Interviewer: The target is the bacterial tRNA threonylcarbamoyladenosine biosynthesis protein TsaE.

Target sequence: MSGLCFIGKDEADTARVAMAIAPWLRPGDAILLEGGLAVGKTHFVKALVKALGSDDLVTSPTFALAQFYRTAAGGFLHVDAYRLSGIAEYRDLGLEEYSETSIVAVEWGDKVAACFPGALSVSMDFAEPDGDARRITMASENPRWRAPLAHLEREMPGRVLAQGNRNATKNTNHEK

Starting minibinder: MITEKQKERPRRTVEEVYKLYREHGGSDASLLEPLASFSRTVIKRYLIQLSLAIAMAGLDSPEVRRVREILEEAARR

Modelled complex:
Amino acid sequence: MSGLCFIGKDEADTARVAMAIAPWLRPGDAILLEGGLAVGKTHFVKALVKALGSDDLVTSPTFALAQFYRTAAGGFLHVDAYRLSGIAEYRDLGLEEYSETSIVAVEWGDKVAACFPGALSVSMDFAEPDGDARRITMASENPRWRAPLAHLEREMPGRVLAQGNRNATKNTNHEK
Amino acid sequence: MITEKQKERPRRTVEEVYKLYREHGGSDASLLEPLASFSRTVIKRYLIQLSLAIAMAGLDSPEVRRVREILEEAARR
């Protein structure tokens, strides 16, 4: 289990996180985004797509369910699972055939997490009730993400709250 | 790399759009009834496949975009 938890102080920090990870992304990778309304999930995807060399307009595909962008790293499939009932409905959409040739980012991705074993989970929470800061928690069971997360940690000095420990749930009130 | 096989379903969906236009005289107003009969499952599949047709297969036409707009509005309801 690889994990990193840190504070992004504003939207520019959120974009900086995406820019730091983007060069590591390859077709077949999946990123699952979680967090409440307006926390910045679509902003994170926009930054990823731009960092991957695409000029496409990125908006939330809440009603269209999916959008596709061409990037320098290949296809990028942007999914919003908010209006999906779960795993069975996701599989019925016929998107799996594109996953092997695309990077996939799923907003509200917890609802369909079982479809993406080994994905990078990105959870975003407000760090302050009315501020711009976000608590960003990134984790995966797949060791594939170890090097990207180590690189990100070096790019965001002074923002890290939890080091690469084995317990991604340290925010659950036991060791802080 | 997007393969020719990956474009088959998007292409078939676009063919269905053009069949609707032929059957209903090619007007937006005459398309509303047949599209309103789509189930929510069919709407979701169409929306995805039309978006893929535009992005992957270059099948970006006023007819494809118009059907997608109508179905997007239906999905909001």

All structures and binding outcomes here are computed, not measured.

What does I2L+L47R do to the binder?

Designer: Predicted affinity falls. In the binder's opening loop, Ile2 rests on target Phe68, whereas Leu2 meets Tyr98. In helix 3, Arg47 trades leucine's contact with target Ala64 for packing and a backbone hydrogen bond at Phe63. Binder Met56 also loses its bond to target Arg70 and its contact with Tyr98. Either replacement could be responsible.

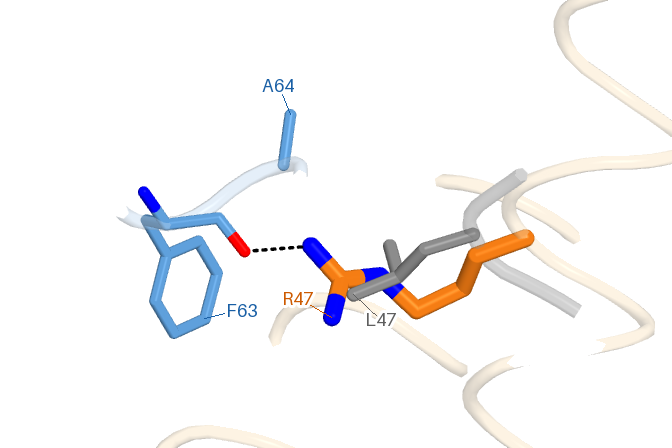
L47R beside target Phe63 and Ala64, with the old side chain gray, the new one orange and target residues blue. Throughout, dashed lines are the polar contacts of just the one model drawn; the text goes by what most predictions agree on, which may be fewer bonds.

Interviewer: What about Q6V+R45Y?

Designer: This mutant is expected to be a much weaker binder. Gln6, in helix 1, hydrogen-bonds to target Glu97, Tyr98 and Thr101, while nonpolar valine keeps only the packing against Tyr98. In helix 3, Tyr45 gives up arginine's faint contact with target Asp92. The lost bonds are a plausible cause, though this pair cannot isolate it.

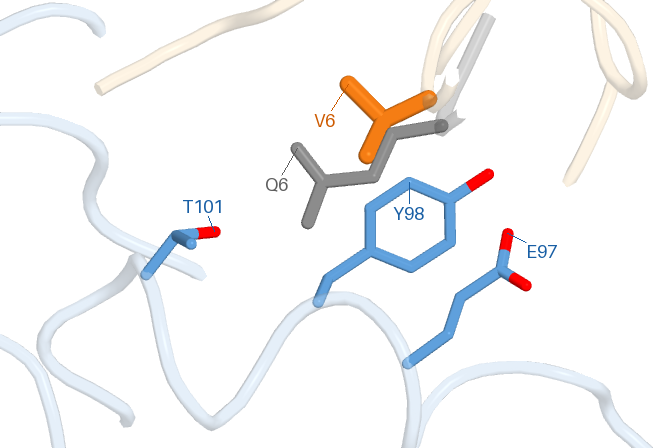
Q6V with target Glu97, Tyr98 and Thr101.

Interviewer: And I48F, in helix 3?

Designer: It is expected to reduce affinity sharply. Ile48 nestles among target Leu65, Leu93 and Leu95. Phenylalanine keeps Leu95 but otherwise shifts to Ala66, Leu77 and Tyr98, and binder Met56 loses its bond to target Arg70. The ring is probably too bulky for this leucine patch.

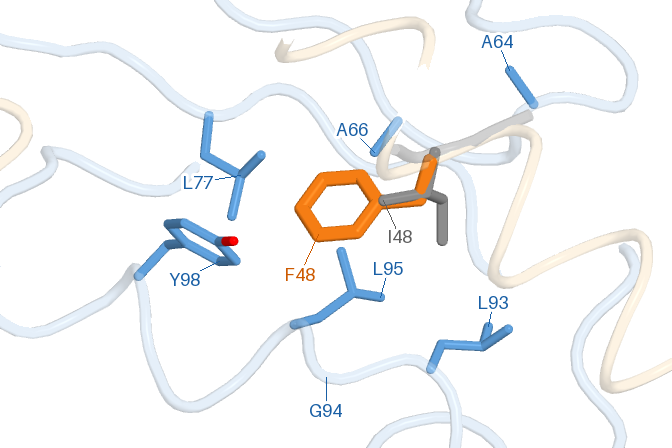
I48F among target Ala66, Leu77, Leu93, Leu95 and Tyr98.

Interviewer: How does Q6S fare?

Designer: It is expected to hurt. Serine retains the backbone hydrogen bond to target Tyr98, but loses the packing there and the bonds to Glu97 and Thr101. Polarity without glutamine's reach seems insufficient.

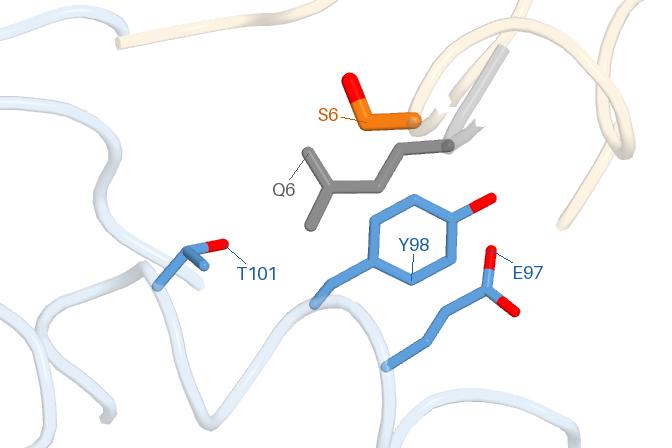
Q6S beside target Glu97, Tyr98 and Thr101.

Interviewer: What happens with R9Y, in helix 1?

Designer: Predicted affinity hardly moves, so arginine stays. Its salt bridge to target Glu97 disappears, and tyrosine finds no lasting partner. Elsewhere, binder Ile48 gains target Ala66 and binder Gln49 bonds to the target's Leu93 backbone, which may compensate.

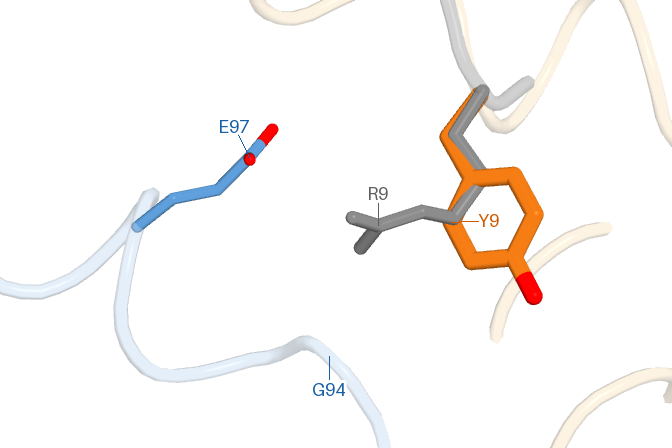
R9Y near target Gly94 and Glu97.

Interviewer: And R9F+R76L?

Designer: Expected binding is about the same. Phe9 only grazes target Glu97 and Tyr98, while binder Ile48 again picks up target Ala66. In helix 4, Leu76 lies against target Phe63 as arginine does, suggesting that this contact needs no charge.

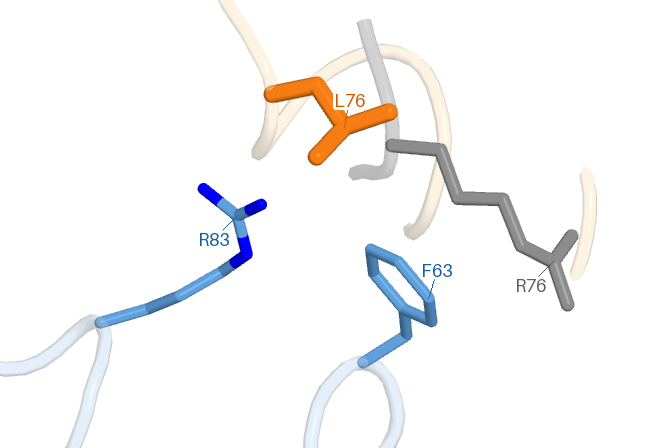
R76L with target Phe63 and Arg83.

Interviewer: What does S51L+L52I do in helix 3?

Designer: Predicted affinity falls steeply. Originally, Ser51 brushes target Ala66 and Leu52 sits against target Phe68 and Tyr98. The mutant cannot be placed reliably on the target, so its contacts are unknown. Extra bulk at 51 or branching near the backbone at 52 might spoil the fit.

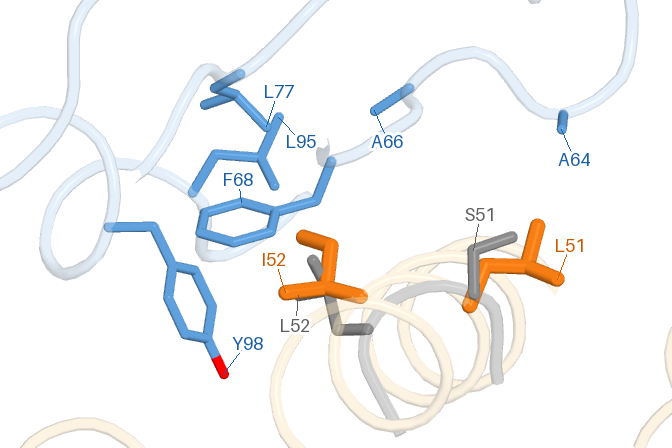
S51L+L52I with target Ala66, Phe68, Leu95 and Tyr98.

Interviewer: How about P10M, in helix 1?

Designer: It is expected to reduce affinity. Methionine presses against target Tyr98, which proline only skims, but binder Gln6 loses its bonds to target Glu97 and Tyr98. Binder Ile2 also moves from target Phe68 to Tyr98. The longer side chain may displace its neighbors.

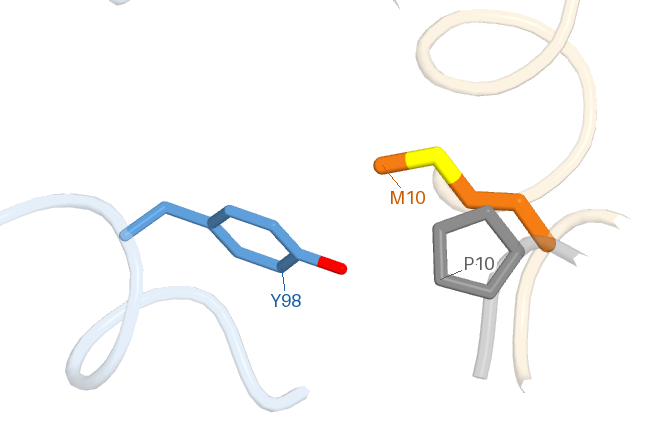
P10M beside target Tyr98.

Interviewer: And M56F, in helix 3?

Designer: Predicted affinity is essentially unchanged. Phenylalanine keeps methionine's contact with target Phe68, but not the Tyr98 contact or the backbone bond to Arg70. Binder Ala55 also loses its Arg70 bond, and binder Ile48 leaves target Leu65. The contacts do not explain why this costs so little.

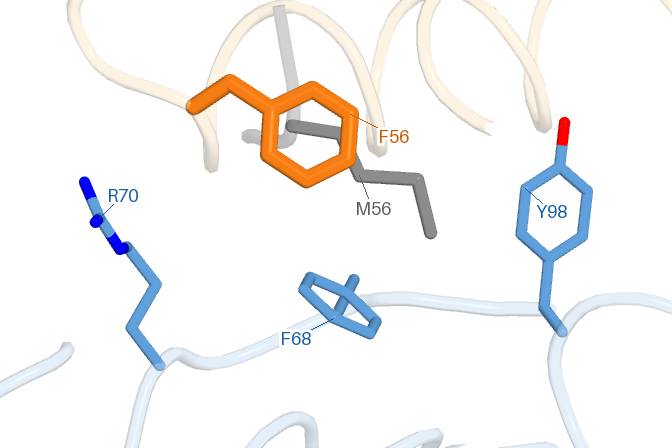
M56F with target Phe68, Arg70 and Tyr98.

Interviewer: What does Q6V do alone?

Designer: It is expected to hurt badly. No trustworthy bound arrangement emerges, so this replacement is damaging even without R45Y. Valine's side chain cannot reproduce glutamine's hydrogen bonds to target Thr101 and the Glu97 backbone, and it also suits a helix less well.

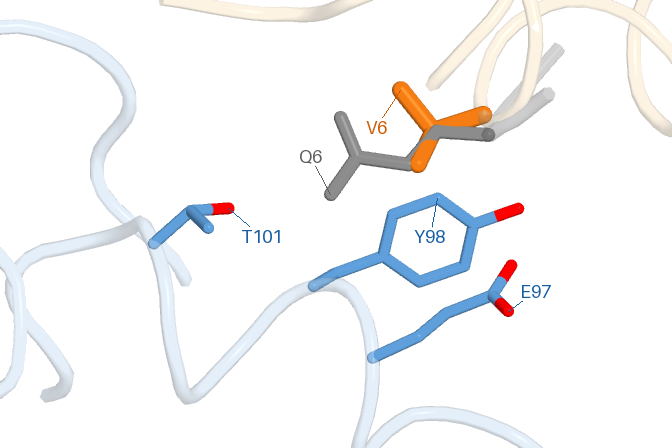
Q6V near target Glu97, Tyr98 and Thr101.

Interviewer: And P10V?

Designer: A far weaker binder is expected. Proline has only a light contact with target Tyr98, and the mutant's placement is too uncertain to interpret. Since methionine is also unfavorable, proline may matter for the local shape that positions binder Gln6.

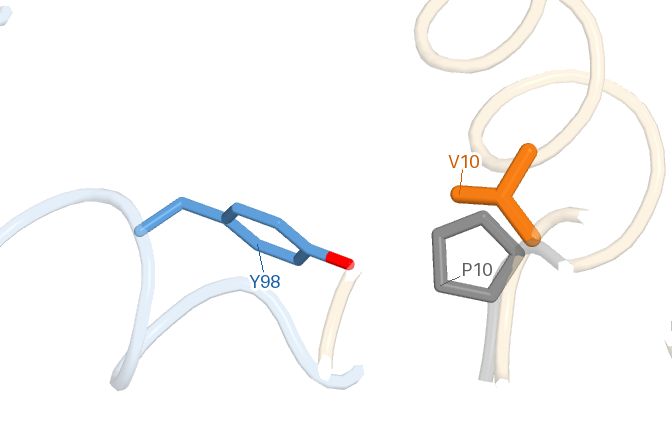
P10V beside target Tyr98.

Interviewer: How does R9H compare?

Designer: Predicted affinity holds steady. Histidine replaces the salt bridge with marginal contacts to target Glu97 and Tyr98. As with tyrosine and phenylalanine, the bridge looks dispensable. The working design is still the starting sequence.

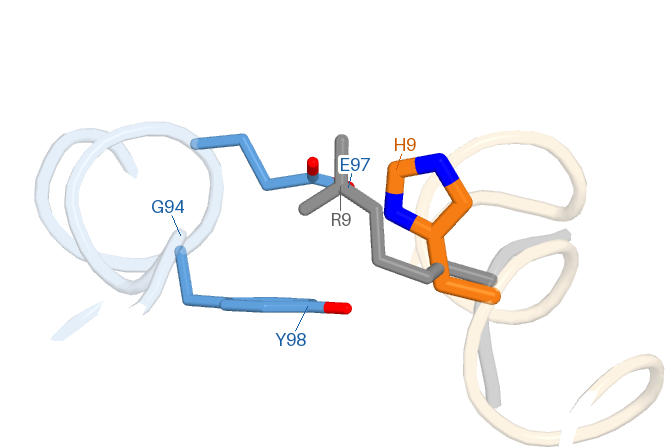
R9H with target Gly94, Glu97 and Tyr98.

Interviewer: What about E72M, in helix 4?

Designer: Predicted affinity rises, and E72M enters the working design. Glu72 lies at the fringe of target Phe63 and Ala64, while methionine has no consistent target partner. Binder Met1 gains target Arg70, but binder Ile2 and Met56 lose target Phe68 and Tyr98, respectively. Removing a charge beside a nonpolar patch may be favorable, though the contacts offer no clear explanation.

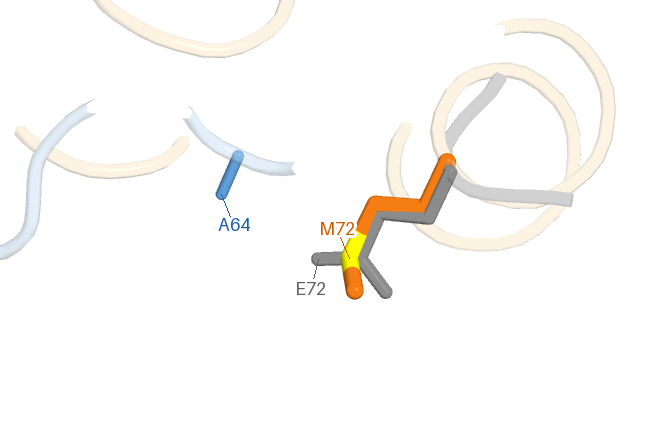
E72M near target Ala64.

Interviewer: On that background, what does K5S+T41L do?

Designer: The pair is expected to enhance affinity, and both join the working design. Neither lysine nor serine at position 5, in helix 1, engages the target steadily. In helix 3, Leu41 just reaches target Leu93, perhaps extending the hydrophobic contact where threonine has no stable partner.

Binder Met1 leaves target Arg70 for Gly74 and forms a backbone-to-backbone bond with Thr101. Binder Gln6 gains packing against that threonine but loses its bond to target Tyr98. A close approach between binder Arg40 and target Arg83 also disappears, possibly easing repulsion. Neither replacement can take the credit alone.

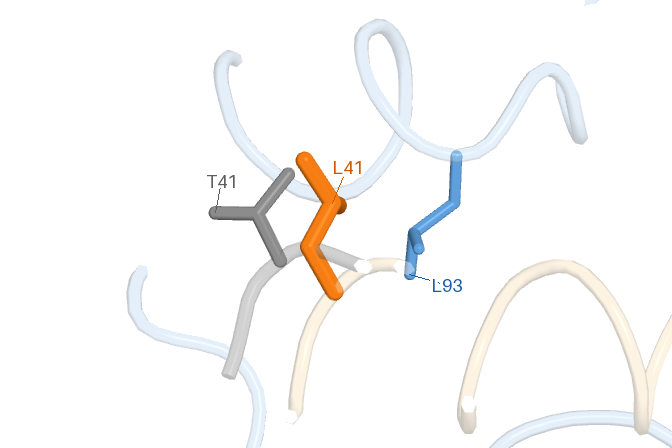
T41L beside target Leu93.

Interviewer: And I48V?

Designer: Little change in affinity is predicted, so isoleucine stays. In the working design it touches target Leu93 and Leu95, and valine adds Leu65 and Ala66. Other contacts shift both ways: binder Ile2 regains target Phe68, for example, while binder Met1 loses target Gly74 and Thr101. The patch seems to accept a smaller aliphatic group much more readily than a ring.

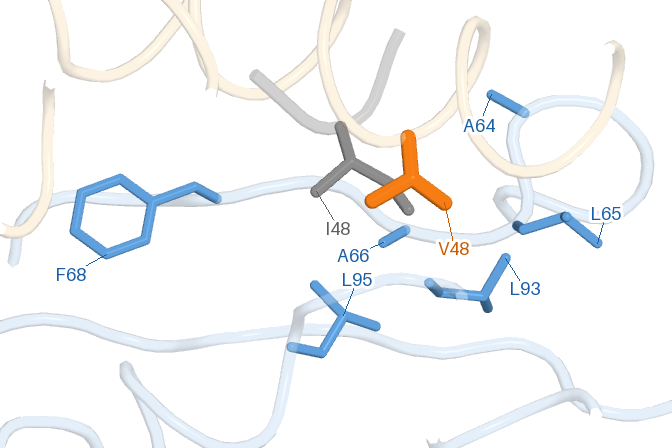
I48V among target Leu65, Ala66, Leu93 and Leu95.

Interviewer: What happens with M56I?

Designer: Predicted affinity falls. Met56 now lies against target Arg70 and Gly75, whereas isoleucine meets Phe68. Binder Gln49 and Ser51 lose their hydrogen bonds to target Tyr98 and the Phe68 backbone, despite some gains elsewhere. Because phenylalanine is tolerated here, albeit in the starting design, branching near the helix backbone may be the problem.

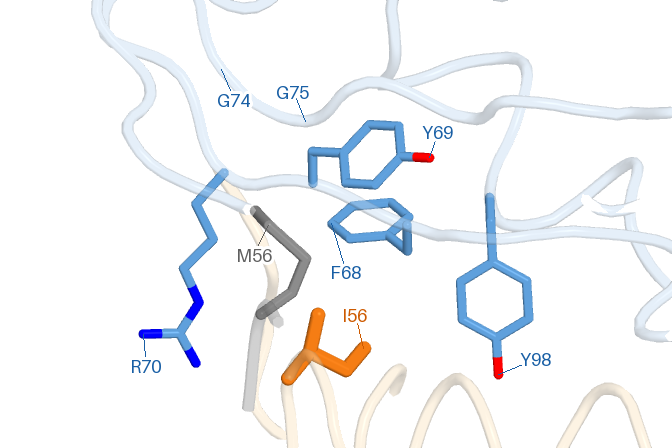
M56I with target Phe68, Arg70, Gly75 and Tyr98.

Interviewer: Which design comes out best overall?

Designer: The one carrying K5S+T41L+E72M. It is expected to be a much stronger binder than the start, and its interface is confidently predicted.

Final sequence: MITESQKERPRRTVEEVYKLYREHGGSDASLLEPLASFSRLVIKRYLIQLSLAIAMAGLDSPEVRRVREILMEAARR

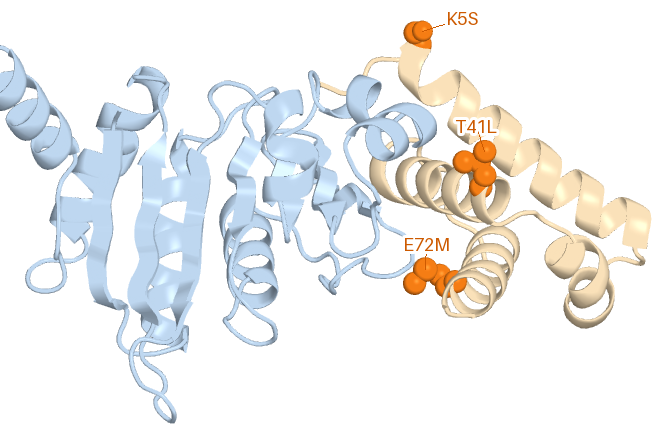
The whole final complex, with the target pale blue, the binder pale orange and the side chains of K5S+T41L+E72M as orange spheres.

Interviewer: What does this target want from a binder?

Designer: The predictions favor a closely fitted hydrophobic face on helix 3. That means isoleucine or valine at 48 against target Leu93 and Leu95, Leu52 against target Phe68 and Tyr98, and Ala55 and Met56 near target Arg70. Polar links surround it: binder Lys44 pairs with target Glu89, while binder Arg45, Gln49 and Ser51 hydrogen-bond to target Asp92, Tyr98 and Phe68. Helix 4 covers target Phe63 with binder Ala75 and Arg76.

On helix 1, they favor the long, polar Gln6 reaching target Glu97 and Thr101, with binder Pro10 retained, while position 9 tolerates losing its charge. They also favor Met72, and Ser5 together with Leu41, although these make little direct contact. They disfavor shorter side chains at 6, methionine or valine at 10, phenylalanine at 48, isoleucine at 56, and the pairs I2L+L47R and S51L+L52I.